The starting design is an 82-residue, three-helix minibinder that sits against a largely helical surface of a gamma-glutamylcyclotransferase family protein from an unclassified Pseudoalteromonas.

Target sequence: MTQYYFAFGSNMSAQRLGERLPDAQRVGVAHLPGYRLGFDMLSLDGSGKYTIHRDSDASVYGVVWLLDVEQQEFLHQIEGPRYDVEHIEVTLVDQQEQVRAYCYIANTLDQVALPFDWYLQHVYRGAQEASLPQHYIAEIGRQASIEDLNRERHLREMQIHADQVEKGGS

Starting binder sequence: MVMTKKERQEVMKLAKKLFKKYGSKKMYAFLQEQNKILISSLAILDALEEKYGLANNPEFQEFKSEVQKAKNKVDFVFSQFD

A model of the two together, with the target as the first chain:
């Protein structure tokens, strides 16, 4: 059964998600009221990753993808046991239509965890690419981050966006 | 030693098959073990290079490069978790 998937973290980036699911079908930008962003999901690599928390005064923006069963199964495996699958109602901004989607919400938290620079870059570039509200993009850009001491990983993750720049530049 | 987009796509295609067959828990354990072996191999190759002056030996450098390429592939798949 195909499902809508609401991405509000690194998978908002088409380049990042394309590394995992090259055939994922983009549906559009969506709005989820009543939640706020957090970076306090504790990842296997010790860094913080994106999650959401209930907050009646806040909103989350993201990108909705349409996934087949195989794509869903793979994504579940790489997101792993530190996220729970939740079904939520989001509003597709262009269509002004409410759709039911699933998303990953952290079940393993660490209040002092910080994202790696390259992870934050995936989120920031995804928000820019989707043309999310400017104040939302700016808030992502102000998130504190840390240097990844695995230099090869850092260079590789940054390369994903350089491939896009190379194609568009001279 | 950065992987090309084509190399990343090829590695991910294989990784998806292995994830489907074995699951993420076994795949994570396998990747951790491979990473340890490759780190040790590169350290040994560095030591041999210095001890025997192999910096300009093309066959040795090609072999070292192939080990590094394998490490890059393992690191790439490993980084897909979370």
């Amino acid at each position: 059964m195909t499902q809508y998937y609401f991405a509000f973290g690194s998978n908002m980036s088409a380049q990042r998600l394309g590394e995992r699911l090259p055939d994922a079908q983009r549906v559009g930008v969506a709005h989820l009221p009543g939640y706020r962003l957090g970076f306090d999901m504790l990842s296997l690599d010790g860094s913080g990753k994106y999650t959401i928390h209930r907050d009646s005064d806040a909103s989350v923006y993201g990108v909705v993808w349409l996934l087949d069963v195989e794509q869903q199964e793979f994504l579940h495996q790489i997101e792993g046991p530190r996220y729970d699958v939740e079904h939520i109602e989001v509003t597709l901004v262009d269509q002004q239509e409410q759709v039911r989607a699933y998303c990953y919400i952290a079940n393993t938290l660490d209040q002092v965890a910080l994202p790696f620079d390259w992870y934050l870059q995936h989120v920031y570039r995804g928000a820019q690419e989707a043309s999310l509200p400017q104040h939302y993009i700016a808030e992502i850009g102000r998130q504190a981050s840390i240097e990844d001491l695995n230099r090869e990983r850092h260079l590789r993750e940054m390369q994903i966006h350089a491939d896009q720049v190379e194609k568009g530049g001279s | 030693m950065v992987m090309t987009k084509k190399e990343r796509q090829e590695v991910m295609k294989l990784a998806k098959k292995l994830f489907k067959k074995y699951g993420s828990k076994k795949m994570y354990a396998f990747l951790q073990e491979q990473n340890k072996i490759l780190i040790s191999s590169l350290a040994i190759l560095d030591a041999l290079e210095e001890k025997y002056g192999l910096a300009n030996n093309p066959e040795f450098q090609e072999f070292k490069s192939e080990v590094q390429k394998a490490k890059n592939k393992v690191d790439f798949v490993f980084s897909q978790f979370d």

All structures and all gains or losses in binding are computed, and none has been checked by experiment. Binder helix 1 lies across target E19, R20, F74, Q77 and I78, helix 2 reaches target Q77 and L44, and helix 3 runs past target E152 and R156. Each mutant is compared with its parent, the best design up to that point.

D82F is computed to be strongly unfavorable. In the parent, this C-terminal aspartate rests against target M41, hydrogen-bonds to S43 and the backbones of L44 and I78, and forms a salt bridge with R82. The mutant cannot be placed reliably, plausibly because phenylalanine offers neither charge nor side-chain hydrogen bonds.

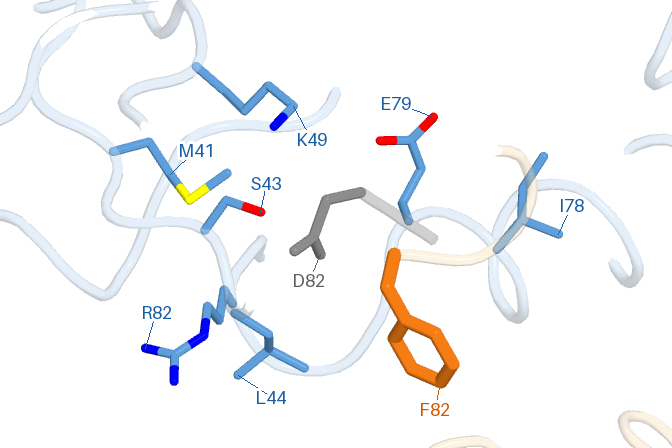
D82F near target M41, S43, L44 and R82, with the old side chain in gray, the new one in orange and target residues in blue. Each close-up shows one of several predicted models, with close polar atoms joined by dashes; a bond that most other predictions lack is treated as absent in the text.

R8Y+S79E makes predicted binding much weaker. It removes binder R8, which pairs with target E19 and D163, and binder S79, which hydrogen-bonds to target R156 and E157. Losing the positive charge on helix 1 may be costly, but no dependable complex emerges and the substitutions cannot be separated.

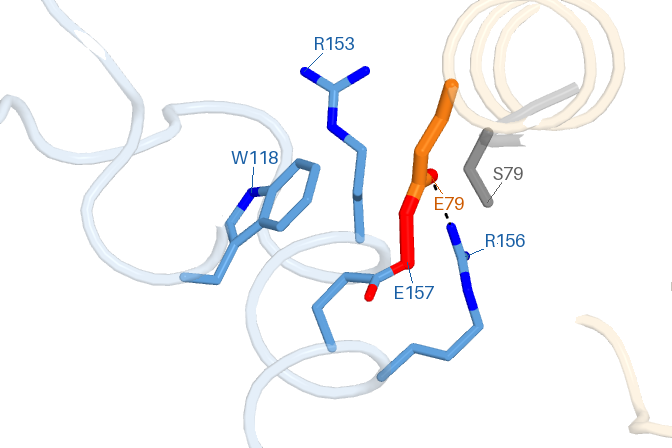
S79E beside target R153, R156 and E157.

With K16E+F19H, predicted affinity is far lower. In helix 1 of the parent, K16 hydrogen-bonds to the backbone of target R20 and lies on F74, while F19 covers target F74, Q77 and I78. The new arrangement is uncertain; either the charge reversal or the more polar ring could disrupt this patch.

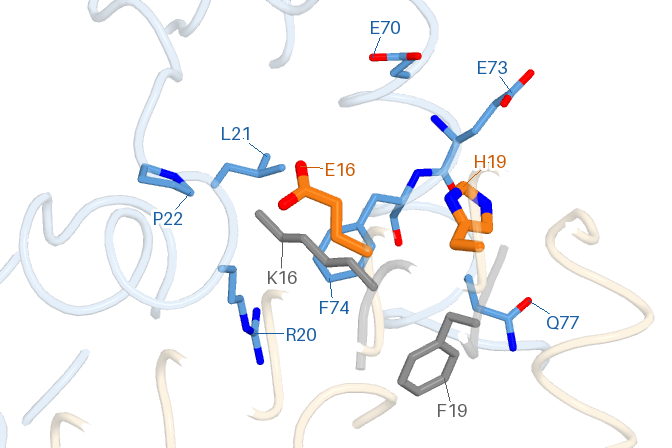
K16E+F19H with target R20, F74 and Q77.

Q68M+Q80R is much less likely to bind, by the model, which finds no convincing placement. In helix 3, the parent's Q68 hydrogen-bonds to target E152 and its Q80 to target R20. Methionine is a poor hydrogen-bond partner, and arginine may be repelled by R20.

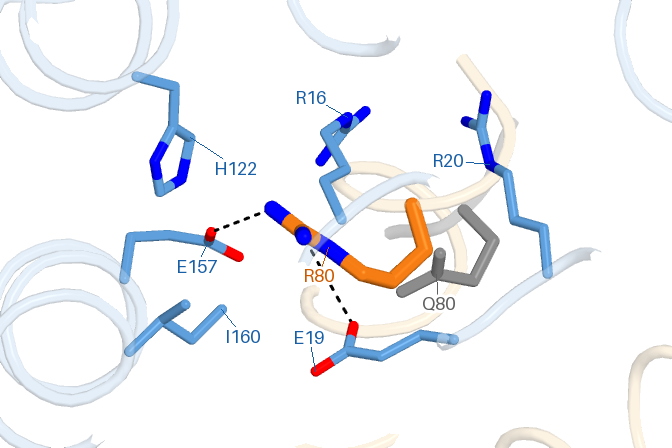
Q80R among target R16, E19 and R20.

G23H+D75S lowers predicted affinity. Binder G23, in a loop, only grazes target Q77, while binder D75 sits near the like-charged target E152 and makes a backbone hydrogen bond with R156. Serine should ease that repulsion, so the cost may lie in replacing a flexible glycine, but the modelled complex is too uncertain to tell.

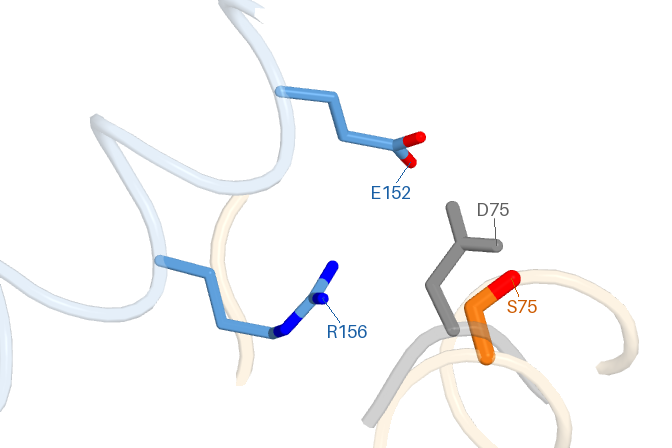
D75S next to target E152 and R156.

Y28E gives stronger predicted binding and becomes the parent. Tyrosine at this helix 2 position leans on target L44; glutamate keeps that contact and adds a salt bridge to target R82. Binder F78 also comes to rest on L44. The gain probably reflects complementing a nearby positive charge without giving up packing.

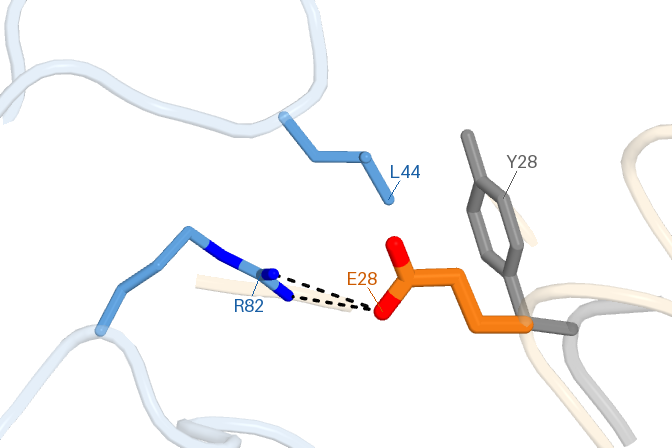
Y28E with target L44 and R82.

E28F is computed to be unfavorable. Phenylalanine still touches target L44 but loses the salt bridge to R82. Binder F19 also leaves target F74 and I78, although the binder's N-terminus gains contacts with target E152, L155 and R156. Both aromatic residues thus trail glutamate, which suggests that charge matters here.

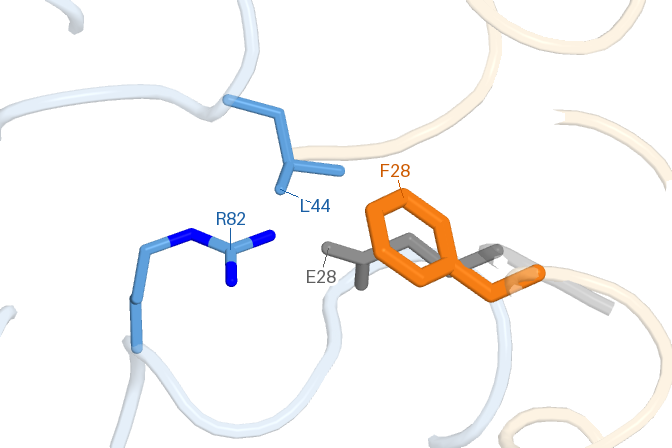
E28F with target L44 and R82.

For M12Y+D82N, predicted binding is weaker. Binder residue 12, in helix 1, shifts from target F74 to R20. Binder N82 hydrogen-bonds to target E79 but gives up the aspartate's links to M41, S43 and L44 and its salt bridge with R82. The salt bridge between binder R8 and target E19 also disappears. Either substitution could contribute.

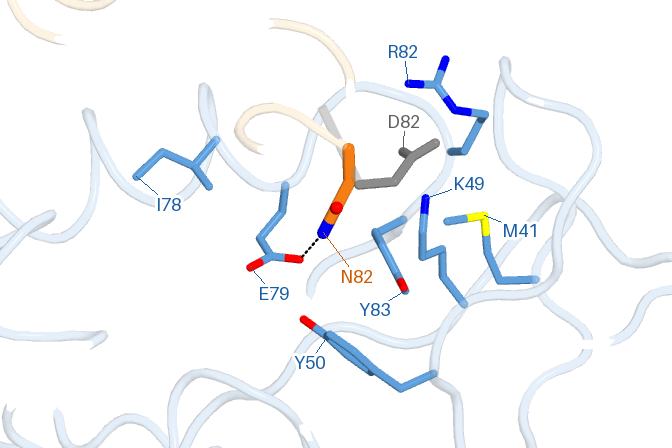
D82N among target M41, I78, E79 and R82.

E59D leaves predicted affinity essentially unchanged, and the parent is retained. Neither acid makes a lasting contact with the target from this part of helix 3, consistent with a position outside the interface.

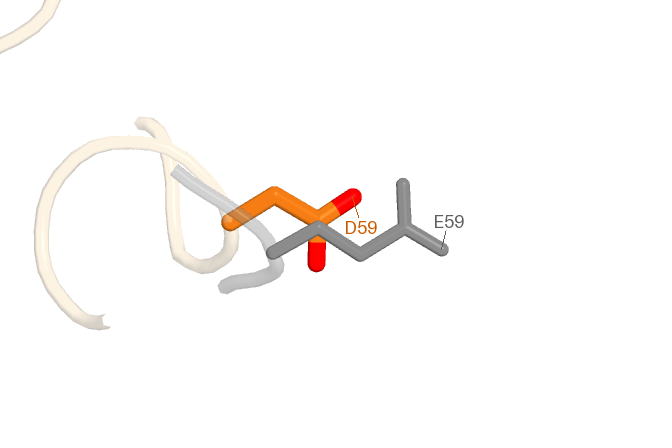
E59D, with no target residue close enough to be drawn.

S24G+E28P is computed to be highly unfavorable. Binder S24 lies against target Q77 and makes a backbone hydrogen bond with it, whereas glycine scarcely reaches it. Proline keeps contact with target L44 but forfeits the R82 salt bridge. Binder F78 and F81 also leave L44, and K16 loses its bond to target R20. Both new residues tend to destabilize helices, so helix 2 may be distorted.

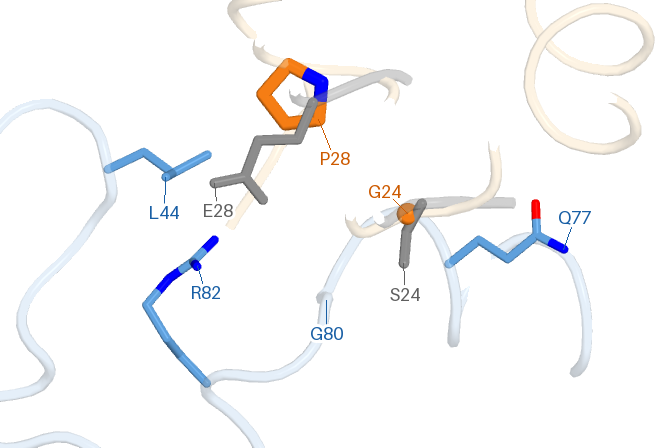
S24G+E28P near target L44, Q77 and R82.

S24M sharply lowers predicted affinity. Methionine still meets target Q77, but without the backbone hydrogen bond. Binder F81 and D82 lose their packing against target I78 and R82, respectively, while binder S79 gains a backbone hydrogen bond with target R16. The longer side chain may crowd this site and displace the binder's C-terminus.

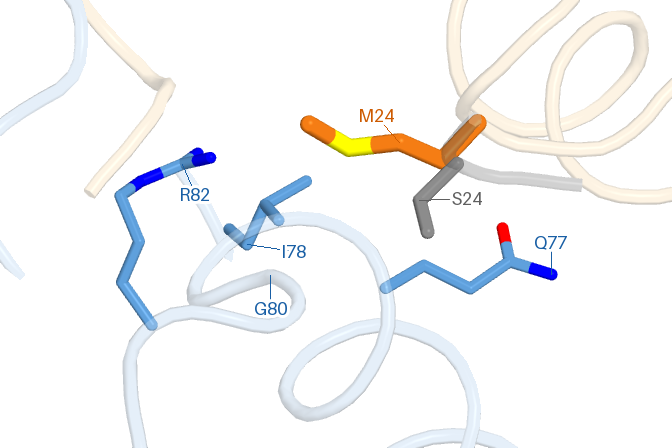
S24M beside target Q77, I78 and R82.

V2M+D82N is far less likely to bind, by the model, and adopts no well-defined position. Binder V2 has no persistent target contact in the parent, so suspicion falls on replacing D82, which engages target S43, L44 and R82.

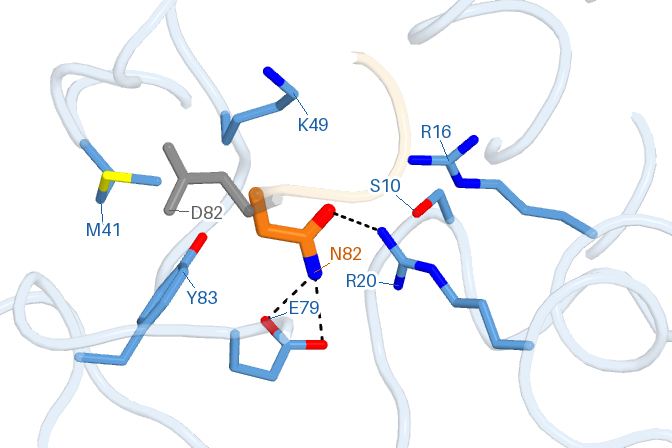
D82N with target R20, M41, K49 and E79.

D82N alone makes predicted binding much weaker, again without a reliable complex, so V2M is not needed for a large loss. Asparagine is close to aspartate in size, pointing to the carboxylate as the important feature. The contacts do not explain why the loss is milder alongside M12Y.

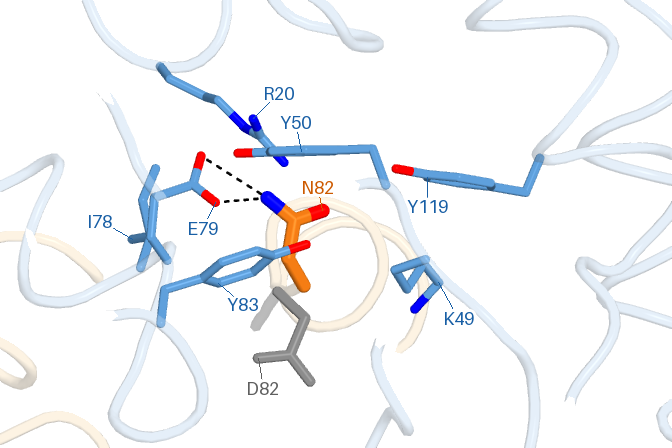
D82N near target K49, I78, E79 and Y83.

With S24G+S79D, predicted affinity is higher, and both substitutions join Y28E in the parent. Where binder S79 hydrogen-bonds to target R156, aspartate nestles against R153 and R156 and forms salt bridges with them. Binder G24 again only brushes target Q77. The new charge pairing is the likelier source of the gain, although it is not isolated. Glycine at 24 and an acid at 79 can evidently be accommodated, which casts suspicion on E28P and R8Y in the earlier pairs, though glutamate may fit position 79 differently.

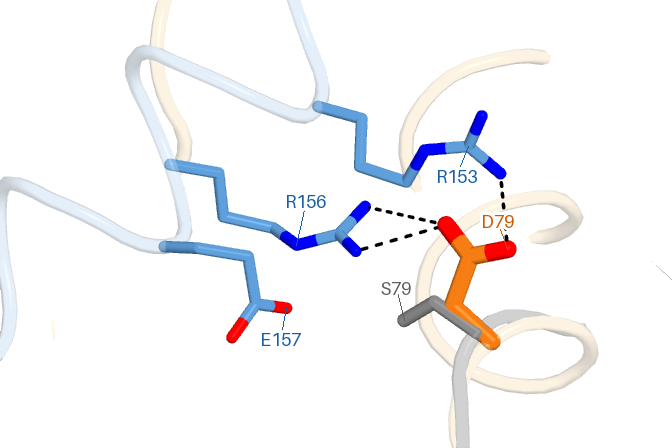
S79D beside target R153, R156 and E157.

F76Y+Q80L is computed to be favorable, and both helix 3 substitutions are kept. Binder Y76 preserves the ring's contact with target R156 and adds a hydrogen bond to E19. Binder L80 trades glutamine's hydrogen bonds with target R20 for packing against R20 and I78. Binder R8 no longer packs against target E19 but retains the salt bridge. The added hydroxyl, the nonpolar contact or both may account for the gain.

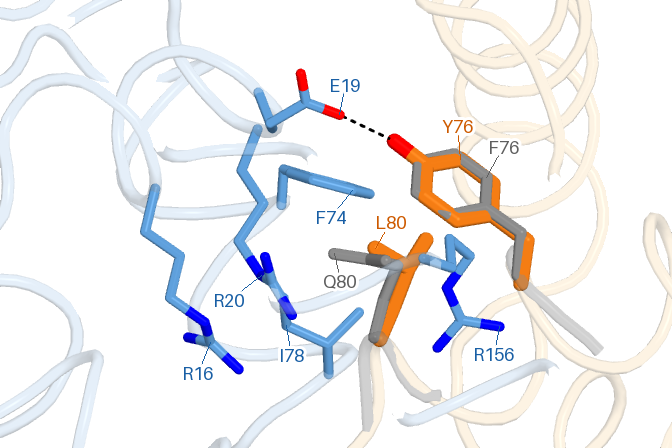
F76Y+Q80L among target E19, R20, I78 and R156.

The best design carries S24G+Y28E+F76Y+S79D+Q80L. Its predicted binding is far stronger than that of the starting design, and its interface is modelled with confidence.

Final binder sequence: MVMTKKERQEVMKLAKKLFKKYGGKKMEAFLQEQNKILISSLAILDALEEKYGLANNPEFQEFKSEVQKAKNKVDYVFDLFD

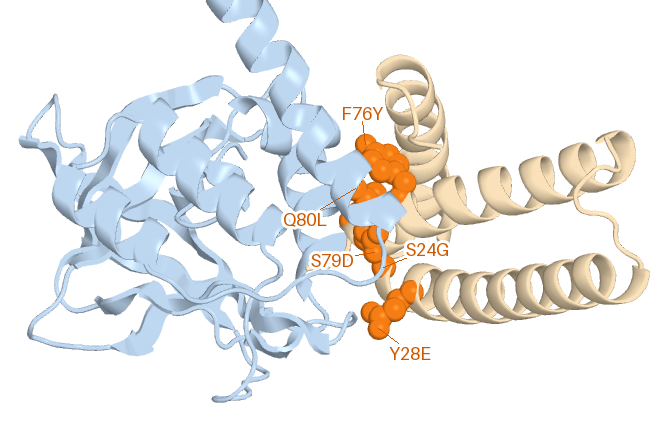
The whole final complex, with the target in pale blue, the binder in pale orange and side chains that differ from the start as orange spheres.

The predictions favor a binder that meets this target's arginines with acids: D82 and E28 at target R82 and, on evidence from a paired substitution, D79 at target R153 and R156. Around these, binder M12, F19, L80 and F81 supply nonpolar packing across target F74 and I78, and binder F78 rests on target L44. The favored design also keeps basic R8 and K16 facing target E19 and the R20 backbone, respectively, and a tyrosine at 76 that reaches both target R156 and E19. Position 24 appears to suit a small side chain. The predictions disfavor asparagine or phenylalanine at 82, an aromatic ring in place of E28, and methionine at 24. Proline at 28, arginine at 80 and replacements of R8, K16 or F19 also warrant caution, although each is seen only alongside another substitution.